The target was a bacterial pyruvate/ketoisovalerate oxidoreductase catalytic domain-containing protein.

Target sequence: MGTTNVLFAGVGGQGIILASKILTKCAFVSGYRVKESELHGMAQRGGSVTSHVRFGEEIYSPLIQRGKADFLIALEELEGLRYAYYLKPHGKVILNRKKVKPSFMNPSCAPYPDDVATQLTSMDFDVDTVNAFEIANDLGNPKMENITVMGVLSRYLPFIISVWERVIKESVPAKTIDINLTAFRKGRDCAGGKG

Starting minibinder sequence: MPVLNDEQMIEKVEELLRKRGVSEENIDELIEKAKELPPSQRRAFLMNMLIDGEDFIRELYEDDPKNEIIKRVYEAMKRN

Computed backbone of the complex, before any changes:
């Protein structure tokens, strides 16, 4: 028996709340107990947004303890570095290749890191990279970044693809269902990539 | 920001803490505690100190106010 701990990290406007709700619902309809805490416990460092999702057979608290995350889903590169401290040793990072300078970040400090994937790999984390903005933009709607990244995540979680697609259809506006499902499937094709 | 090894990161974190008025005793204790972490967590700790260490220390203090070394470092950094 075990608990799976998924931490989403990014900045405002990247659709973290929708992504975490989709995951929560997938876990629920797949028969797991699940707890979610959106924005809870966040120290707002330059506009950071996080969401904690925990699922398994027994879940007593919605919050992931530092050092216990199984997955870090980083929709923004700097946020991936900031929240890597939550990951268990050898934990999995799904890193969206997106740099959004936080509005509260001190611009006179160290420059924005250019090689976040290498930094995370040097910390012995298991890193997938994806350029979800490029994929979503090629589909005609850059707002599909979050769903594209969820496609990558879906290859590592114990939910069948029809559950994911049903939950996505129920969670997005009707006019966007087809493009969101396409983004999701393209994200699944990126799993294990350095893209 | 280039990829740094552990020694390089430690040196830069120590410099940051000195500039913020943290005593050498507290710097040494903080670094000693960091070295007790598993390697990936140690490197992630050091990286957070380099990115925005004052905010990171505040976050650690708010999450565990009983951690005496974090409290002392936080209080020193606030005063400076």
């Amino acid at each position: 028996m075990g608990t799976t701990n998924v931490l989403f990290a990014g900045v405002g406007g990247q659709g973290i709340i929708l992504a975490s709700k989709i995951l929560t619902k997938c876990a629920f309809v797949s028969g797991y107990r699940v707890k979610e805490s959106e924005l809870h416990g966040m120290a707002q460092r330059g506009g950071s947004v996080t969401s904690h999702v925990r699922f398994g057979e027994e879940i007593y608290s919605p919050l992931i303890q530092r050092g216990k995350a199984d997955f870090l889903i980083a929709l923004e590169e700097l946020e991936g570095l900031r929240y890597a401290y939550y990951l268990k040793p050898h934990g999995k990072v799904i890193l969206n290749r997106k740099k959004v300078k936080p509005s509260f970040m001190n611009p006179s400090c160290a420059p924005y890191p250019d090689d976040v994937a290498t930094q995370l790999t040097s910390m012995d984390f298991d890193v997938d990279t994806v350029n979800a903005f490029e994929i979503a933009n090629d589909l005609g709607n850059p707002k599909m970044e979050n769903i594209t990244v969820m496609g990558v995540l879906s290859r590592y979680l114990p939910f069948i693809i029809s559950v994911w697609e049903r939950v996505i259809k129920e969670s997005v506006p009707a006019k966007t269902i087809d493009i969101n499902l396409t983004a999701f499937r393209k994200g699944r094709d990126c799993a294990g990539g350095k893209g | 920001m280039p990829v740094l090894n552990d020694e390089q990161m430690i040196e830069k974190v120590e410099e940051l803490l000195r500039k913020r008025g943290v005593s050498e005793e507290n710097i040494d204790e903080l670094i000693e505690k960091a070295k007790e972490l598993p390697p990936s967590q140690r490197r992630a700790f050091l990286m957070n100190m380099l990115i925005d260490g004052e905010d990171f220390i505040r976050e650690l203090y708010e999450d565990d106010p009983k951690n005496e070394i974090i409290k002392r470092v936080y209080e020193a950094m606030k005063r400076n």

All structures and outcomes described here were computed, and none was measured experimentally.

Design 1 carried the binder mutations Q41M, N48Y and D63F. Q41 had grazed the target around Y85, N48 had hydrogen-bonded to target R45 and the R82 backbone, and D63 had formed a salt bridge with target R66. Predicted affinity fell, and the starting sequence remained the baseline. M41 packed against target G67 and Y85, but the new aromatic residues offered only packing, which probably did not repay the lost polar bonds.

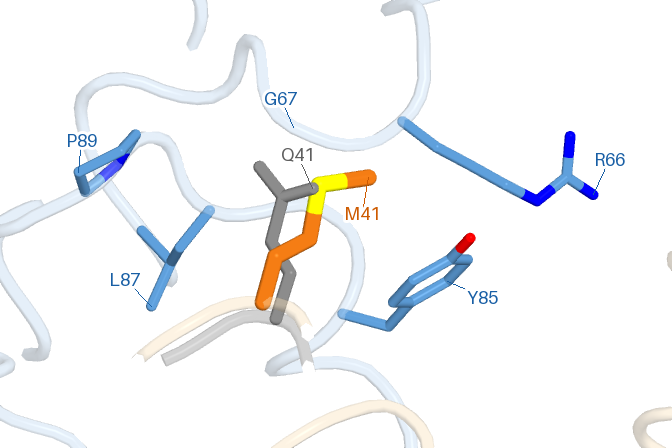
Q41M beside target R66, G67, Y85, L87 and P89, with the old side chain gray, the new one orange and target residues blue. Each close-up shows one of several predicted models, with close polar atoms joined by dashes; the discussion ignores those that don't recur across predictions.

Design 2 combined F45M, D52N and F56L. Both phenylalanines had rested on target Y85, and D52 had formed salt bridges with target R45 and R82. The modelled interface improved, and this design became the baseline. M45 and L56 still contacted Y85, while N52 hydrogen-bonded to R82. Binder N48 and E59 also reached Y85, although binder R43 lost its hydrogen bonds to target S122. Aliphatic side chains may have fitted around the tyrosine more easily, but no mutation was tested alone.

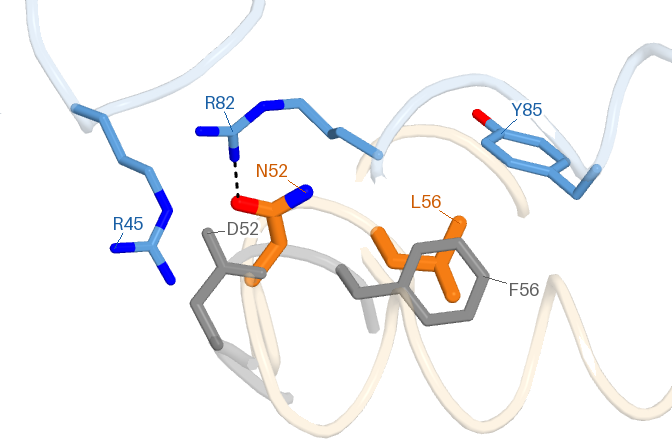
D52N and F56L with target R45, R82 and Y85.

Design 3 introduced N52E and N67D. N52 had hydrogen-bonded to target R82, whereas N67 lay in a loop without lasting target contact. The pair outperformed the baseline in silico and was carried forward. E52 formed a salt bridge with R82, and the binder's N-terminal backbone gained hydrogen bonds from M1 to target Y112 and D114 and from L4 to target Q119, replacing earlier bonds to Q119. Restoring a negative charge beside the arginine plausibly helped.

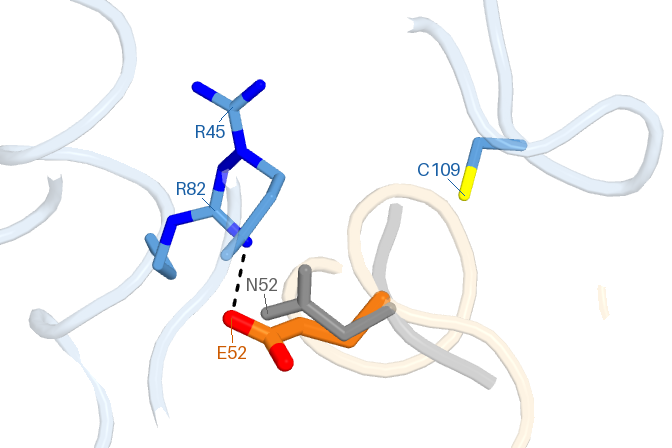
N52E with target R45, R82 and C109.

Design 4 paired A44L with D63G. A44, in binder helix 3, had nestled against target A84, Y85 and F125, and D63 had paired with target R66. Predicted affinity fell sharply, and no reliable complex was obtained. Leucine may have overfilled the alanine's space, while glycine removed a charge and could have loosened helix 4.

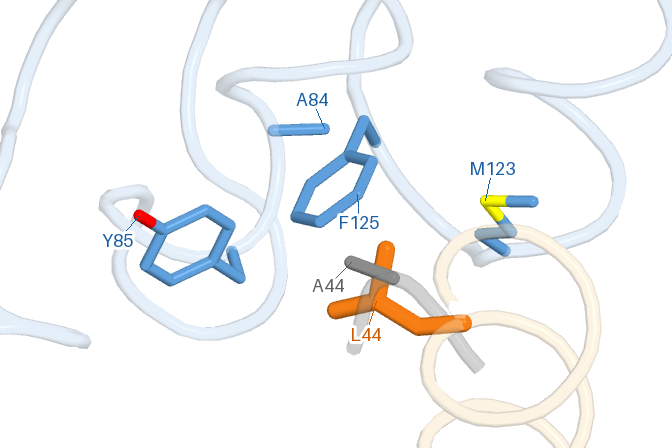
A44L with target A84, Y85, M123 and F125.

Design 5 contained E52D, R58M and E59D. E52 had paired with target R82, E59 had bonded to target R66 and Y85, and R58 had lacked a stable partner. The design underperformed in silico. D52 kept its salt bridge and M58 remained unengaged, but D59 only brushed the target, suggesting that aspartate was too short at position 59.

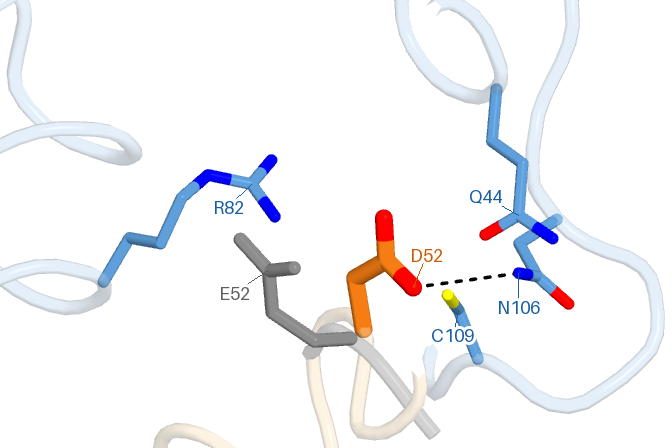
E52D with target Q44, R82, N106 and C109.

Design 6 carried M1R, P38I and L50Q. M1 had lain against target P111 and P113 while making its backbone hydrogen bonds, P38 had contacted target P89, and L50 had skimmed target S108 to A110. The modelled interface deteriorated markedly. R1 formed a salt bridge with target D114 but lost the methionine's contacts, I38 still met P89, and Q50 made no lasting contact. A charged side chain probably suited the proline-rich target loop poorly, although the other mutations may have contributed.

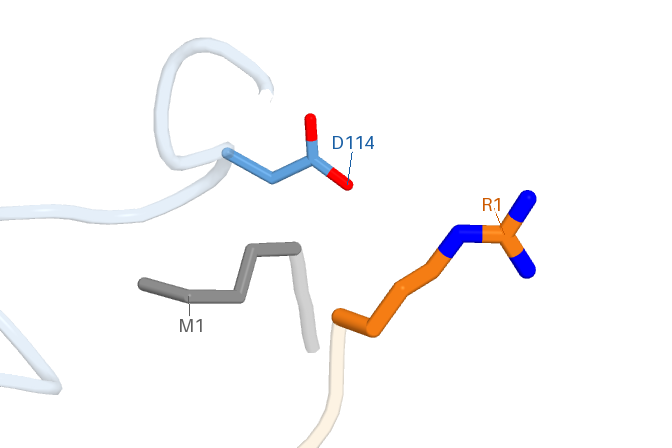
M1R with target D114, the old binder overlaid on the new pose.

Design 7 combined L4R and E52D. The L4 backbone had bonded to target Q119, and E52 had both packed and paired with target R82. A large fall in predicted affinity followed. The binder could not be placed with confidence, so contacts offered no explanation.

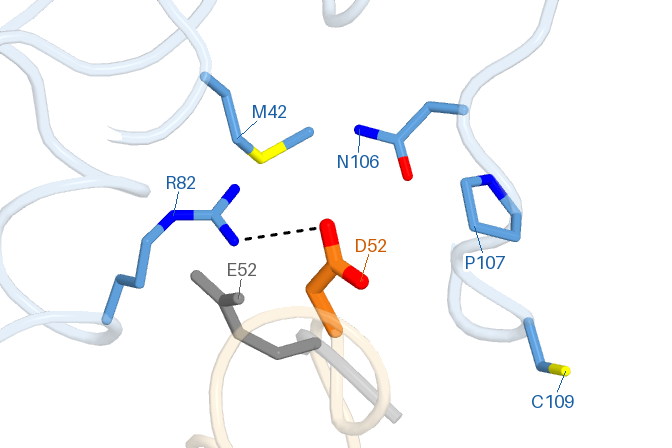
E52D with target M42, R82, N106, P107 and C109.

Design 8 introduced Q41Y, A44N and E59D. Q41 had made only glancing contact, A44 had sat against target A84, Y85 and F125, and E59 had engaged target R66 and Y85. This variant underperformed severely in silico, giving no dependable pose. A larger, polar residue at 44 and a shorter acid at 59 were both plausible causes.

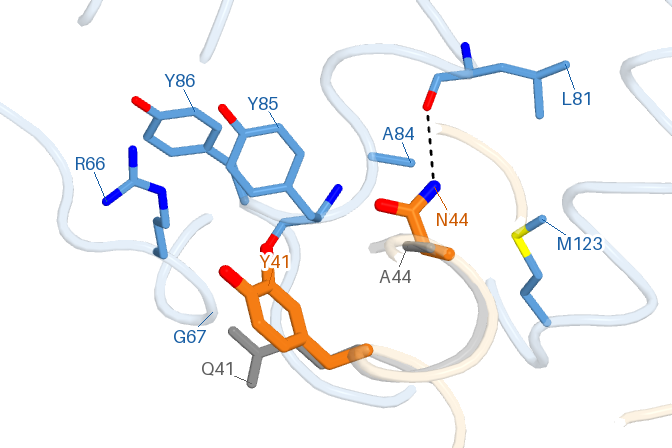
A44N and Q41Y with target R66, G67, L81, A84, Y85, Y86 and M123.

Design 9 altered the binder's N-terminal loop with P2R, V3N and L4T. P2 had grazed target D114 and Q119, V3 had packed against target T118 and Q119, and the L4 backbone had bonded to Q119. Predicted affinity fell steeply, and the binding mode became uncertain. The more polar segment may no longer have settled against the target.

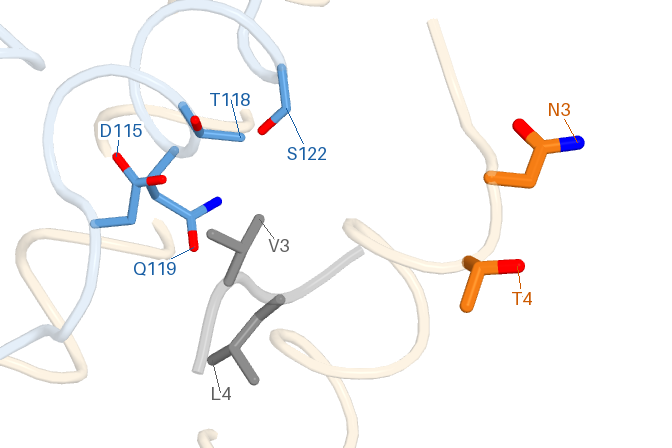
V3N and L4T with target D115, T118, Q119 and S122, the variant overlaid on the earlier design's pose.

Design 10 carried A44Y and E52Y, replacing the alanine beside target A84, Y85 and F125 and the glutamate paired with target R82. The modelled interface deteriorated greatly, leaving no trustworthy pose. Crowding at 44 and loss of charge at 52 could each have been responsible.

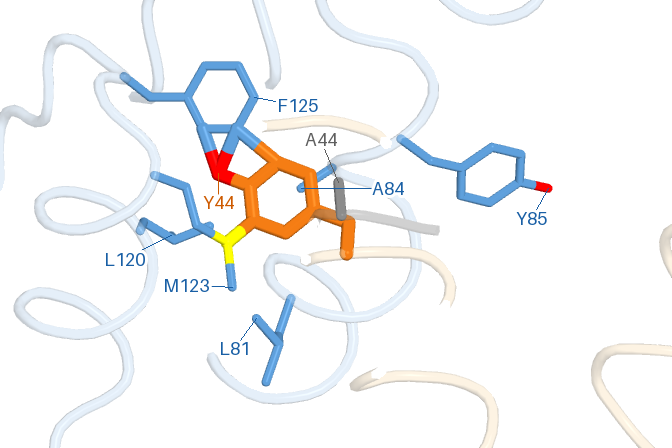
A44Y with target L81, A84, Y85, L120, M123 and F125.

Design 11 restored starting residues through M45F and E52D. M45 had rested on target Y85, and E52 on target R82. It underperformed the baseline in silico by a wide margin. F45 scarcely reached Y85, D52 kept the salt bridge without the packing, and binder M1 lost its backbone bonds to target Y112 and D114. The flexibility of methionine and the reach of glutamate may have helped to seat the binder.

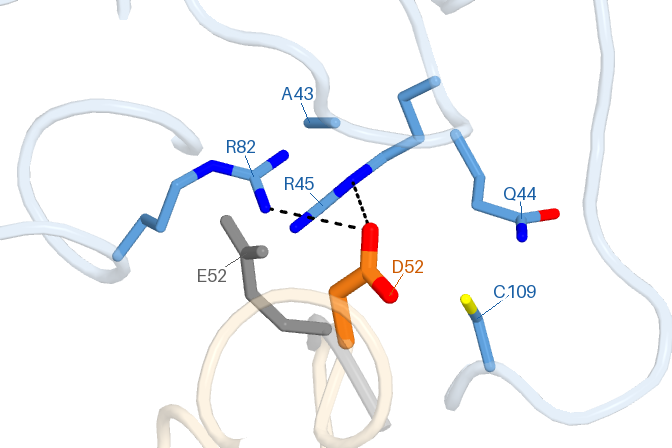
E52D with target A43, Q44, R45, R82 and C109.

Design 12 introduced L16K and L50E at leucines that had only brushed the target around S108. Predicted affinity fell. The new residues remained peripheral, yet binder M1 again lost its backbone bonds to target Y112 and D114. Local contacts did not explain this result, though the added charges may have disturbed the binder's own packing.

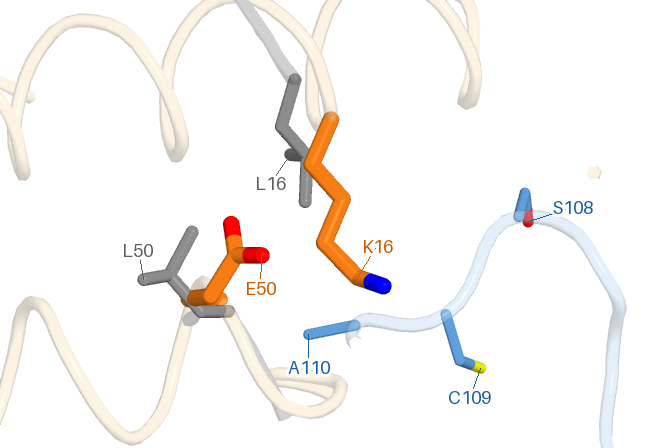
L50E and L16K with target S108, C109 and A110.

Design 13 paired L4F with A44I. L4 had bonded through its backbone to target Q119, and A44 had contacted target A84, Y85 and F125. The modelled interface deteriorated severely, and no credible complex emerged. Every design that enlarged residue 44 had behaved this way, consistent with a tight space, although each also carried other mutations.

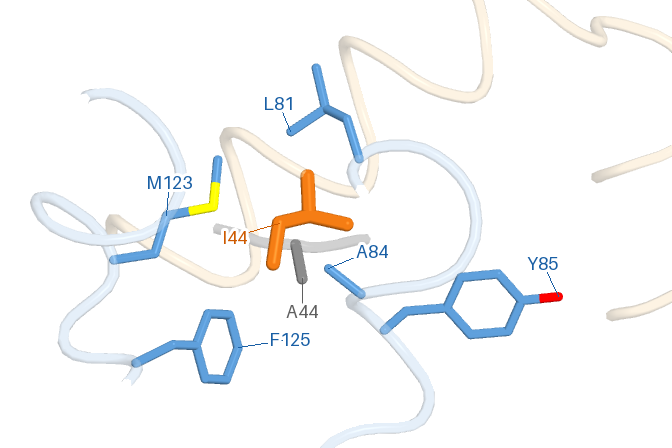
A44I with target L81, A84, Y85, M123 and F125.

Design 14 combined L4I and L56D. L4 had bonded to target Q119, and L56 in helix 4 had leaned on target Y85. In silico, the variant underperformed. I4 made no stable contact, and D56 left Y85 for a salt bridge with target R82, while binder E59 lost its bonds to target R66 and Y85. The new ion pair apparently did not offset these losses.

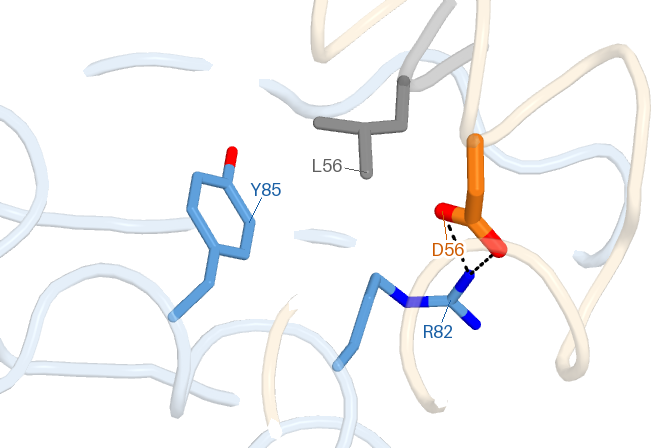
L56D with target R82 and Y85.

Design 15 carried R43K and K78R. R43 had packed against target M123 and paired with target D124, whereas K78 in helix 5 had made no lasting contact. Predicted affinity rose, and both mutations were kept. K43 preserved the arginine's contacts, R78 stayed unengaged, and binder E52 gained packing and a salt bridge with target R45. A small shift of helix 3 was a possible cause, but contacts at the mutated sites did not explain the gain.

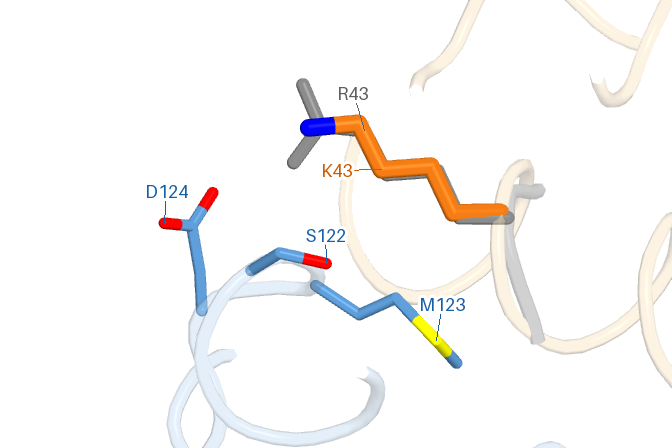
R43K with target S122, M123 and D124.

Design 15 was the best overall and far outperformed the starting sequence in silico, with a confidently modelled interface. It differed from the start by R43K, F45M, D52E, F56L, N67D and K78R.

Final sequence: MPVLNDEQMIEKVEELLRKRGVSEENIDELIEKAKELPPSQRKAMLMNMLIEGEDLIRELYEDDPKDEIIKRVYEAMRRN

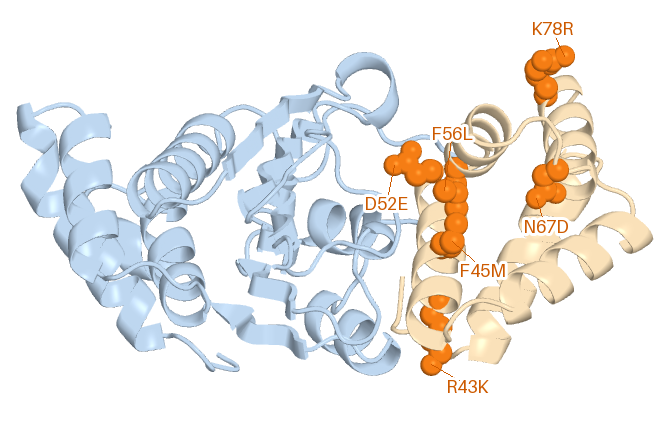
The final complex, with the target pale blue, the binder pale orange and side chains that differ from the start as orange spheres.

Overall, the predictions favored a binder whose helices 3 and 4 surrounded target Y85 with nonaromatic, nonpolar side chains: a small alanine at 44, methionine at 45 and leucine at 56. Binder M47 and I51 extended this packing to target L81, and N48 hydrogen-bonded to the target R82 backbone. Around this patch, the models preferred complementary charges, with long glutamates at 52 and 59 and aspartate at 63 facing target R45, R82 and R66, and lysine at 43 facing target D124. They also favored a nonpolar N terminus, with M1 along target P111 to D114 and V3 and L4 at target Q119. Although mutations were only tested in combination, the predictions argued against enlarging residue 44, shortening or removing the interface acids, making the N terminus polar, and placing charges at leucines 16, 50 and 56.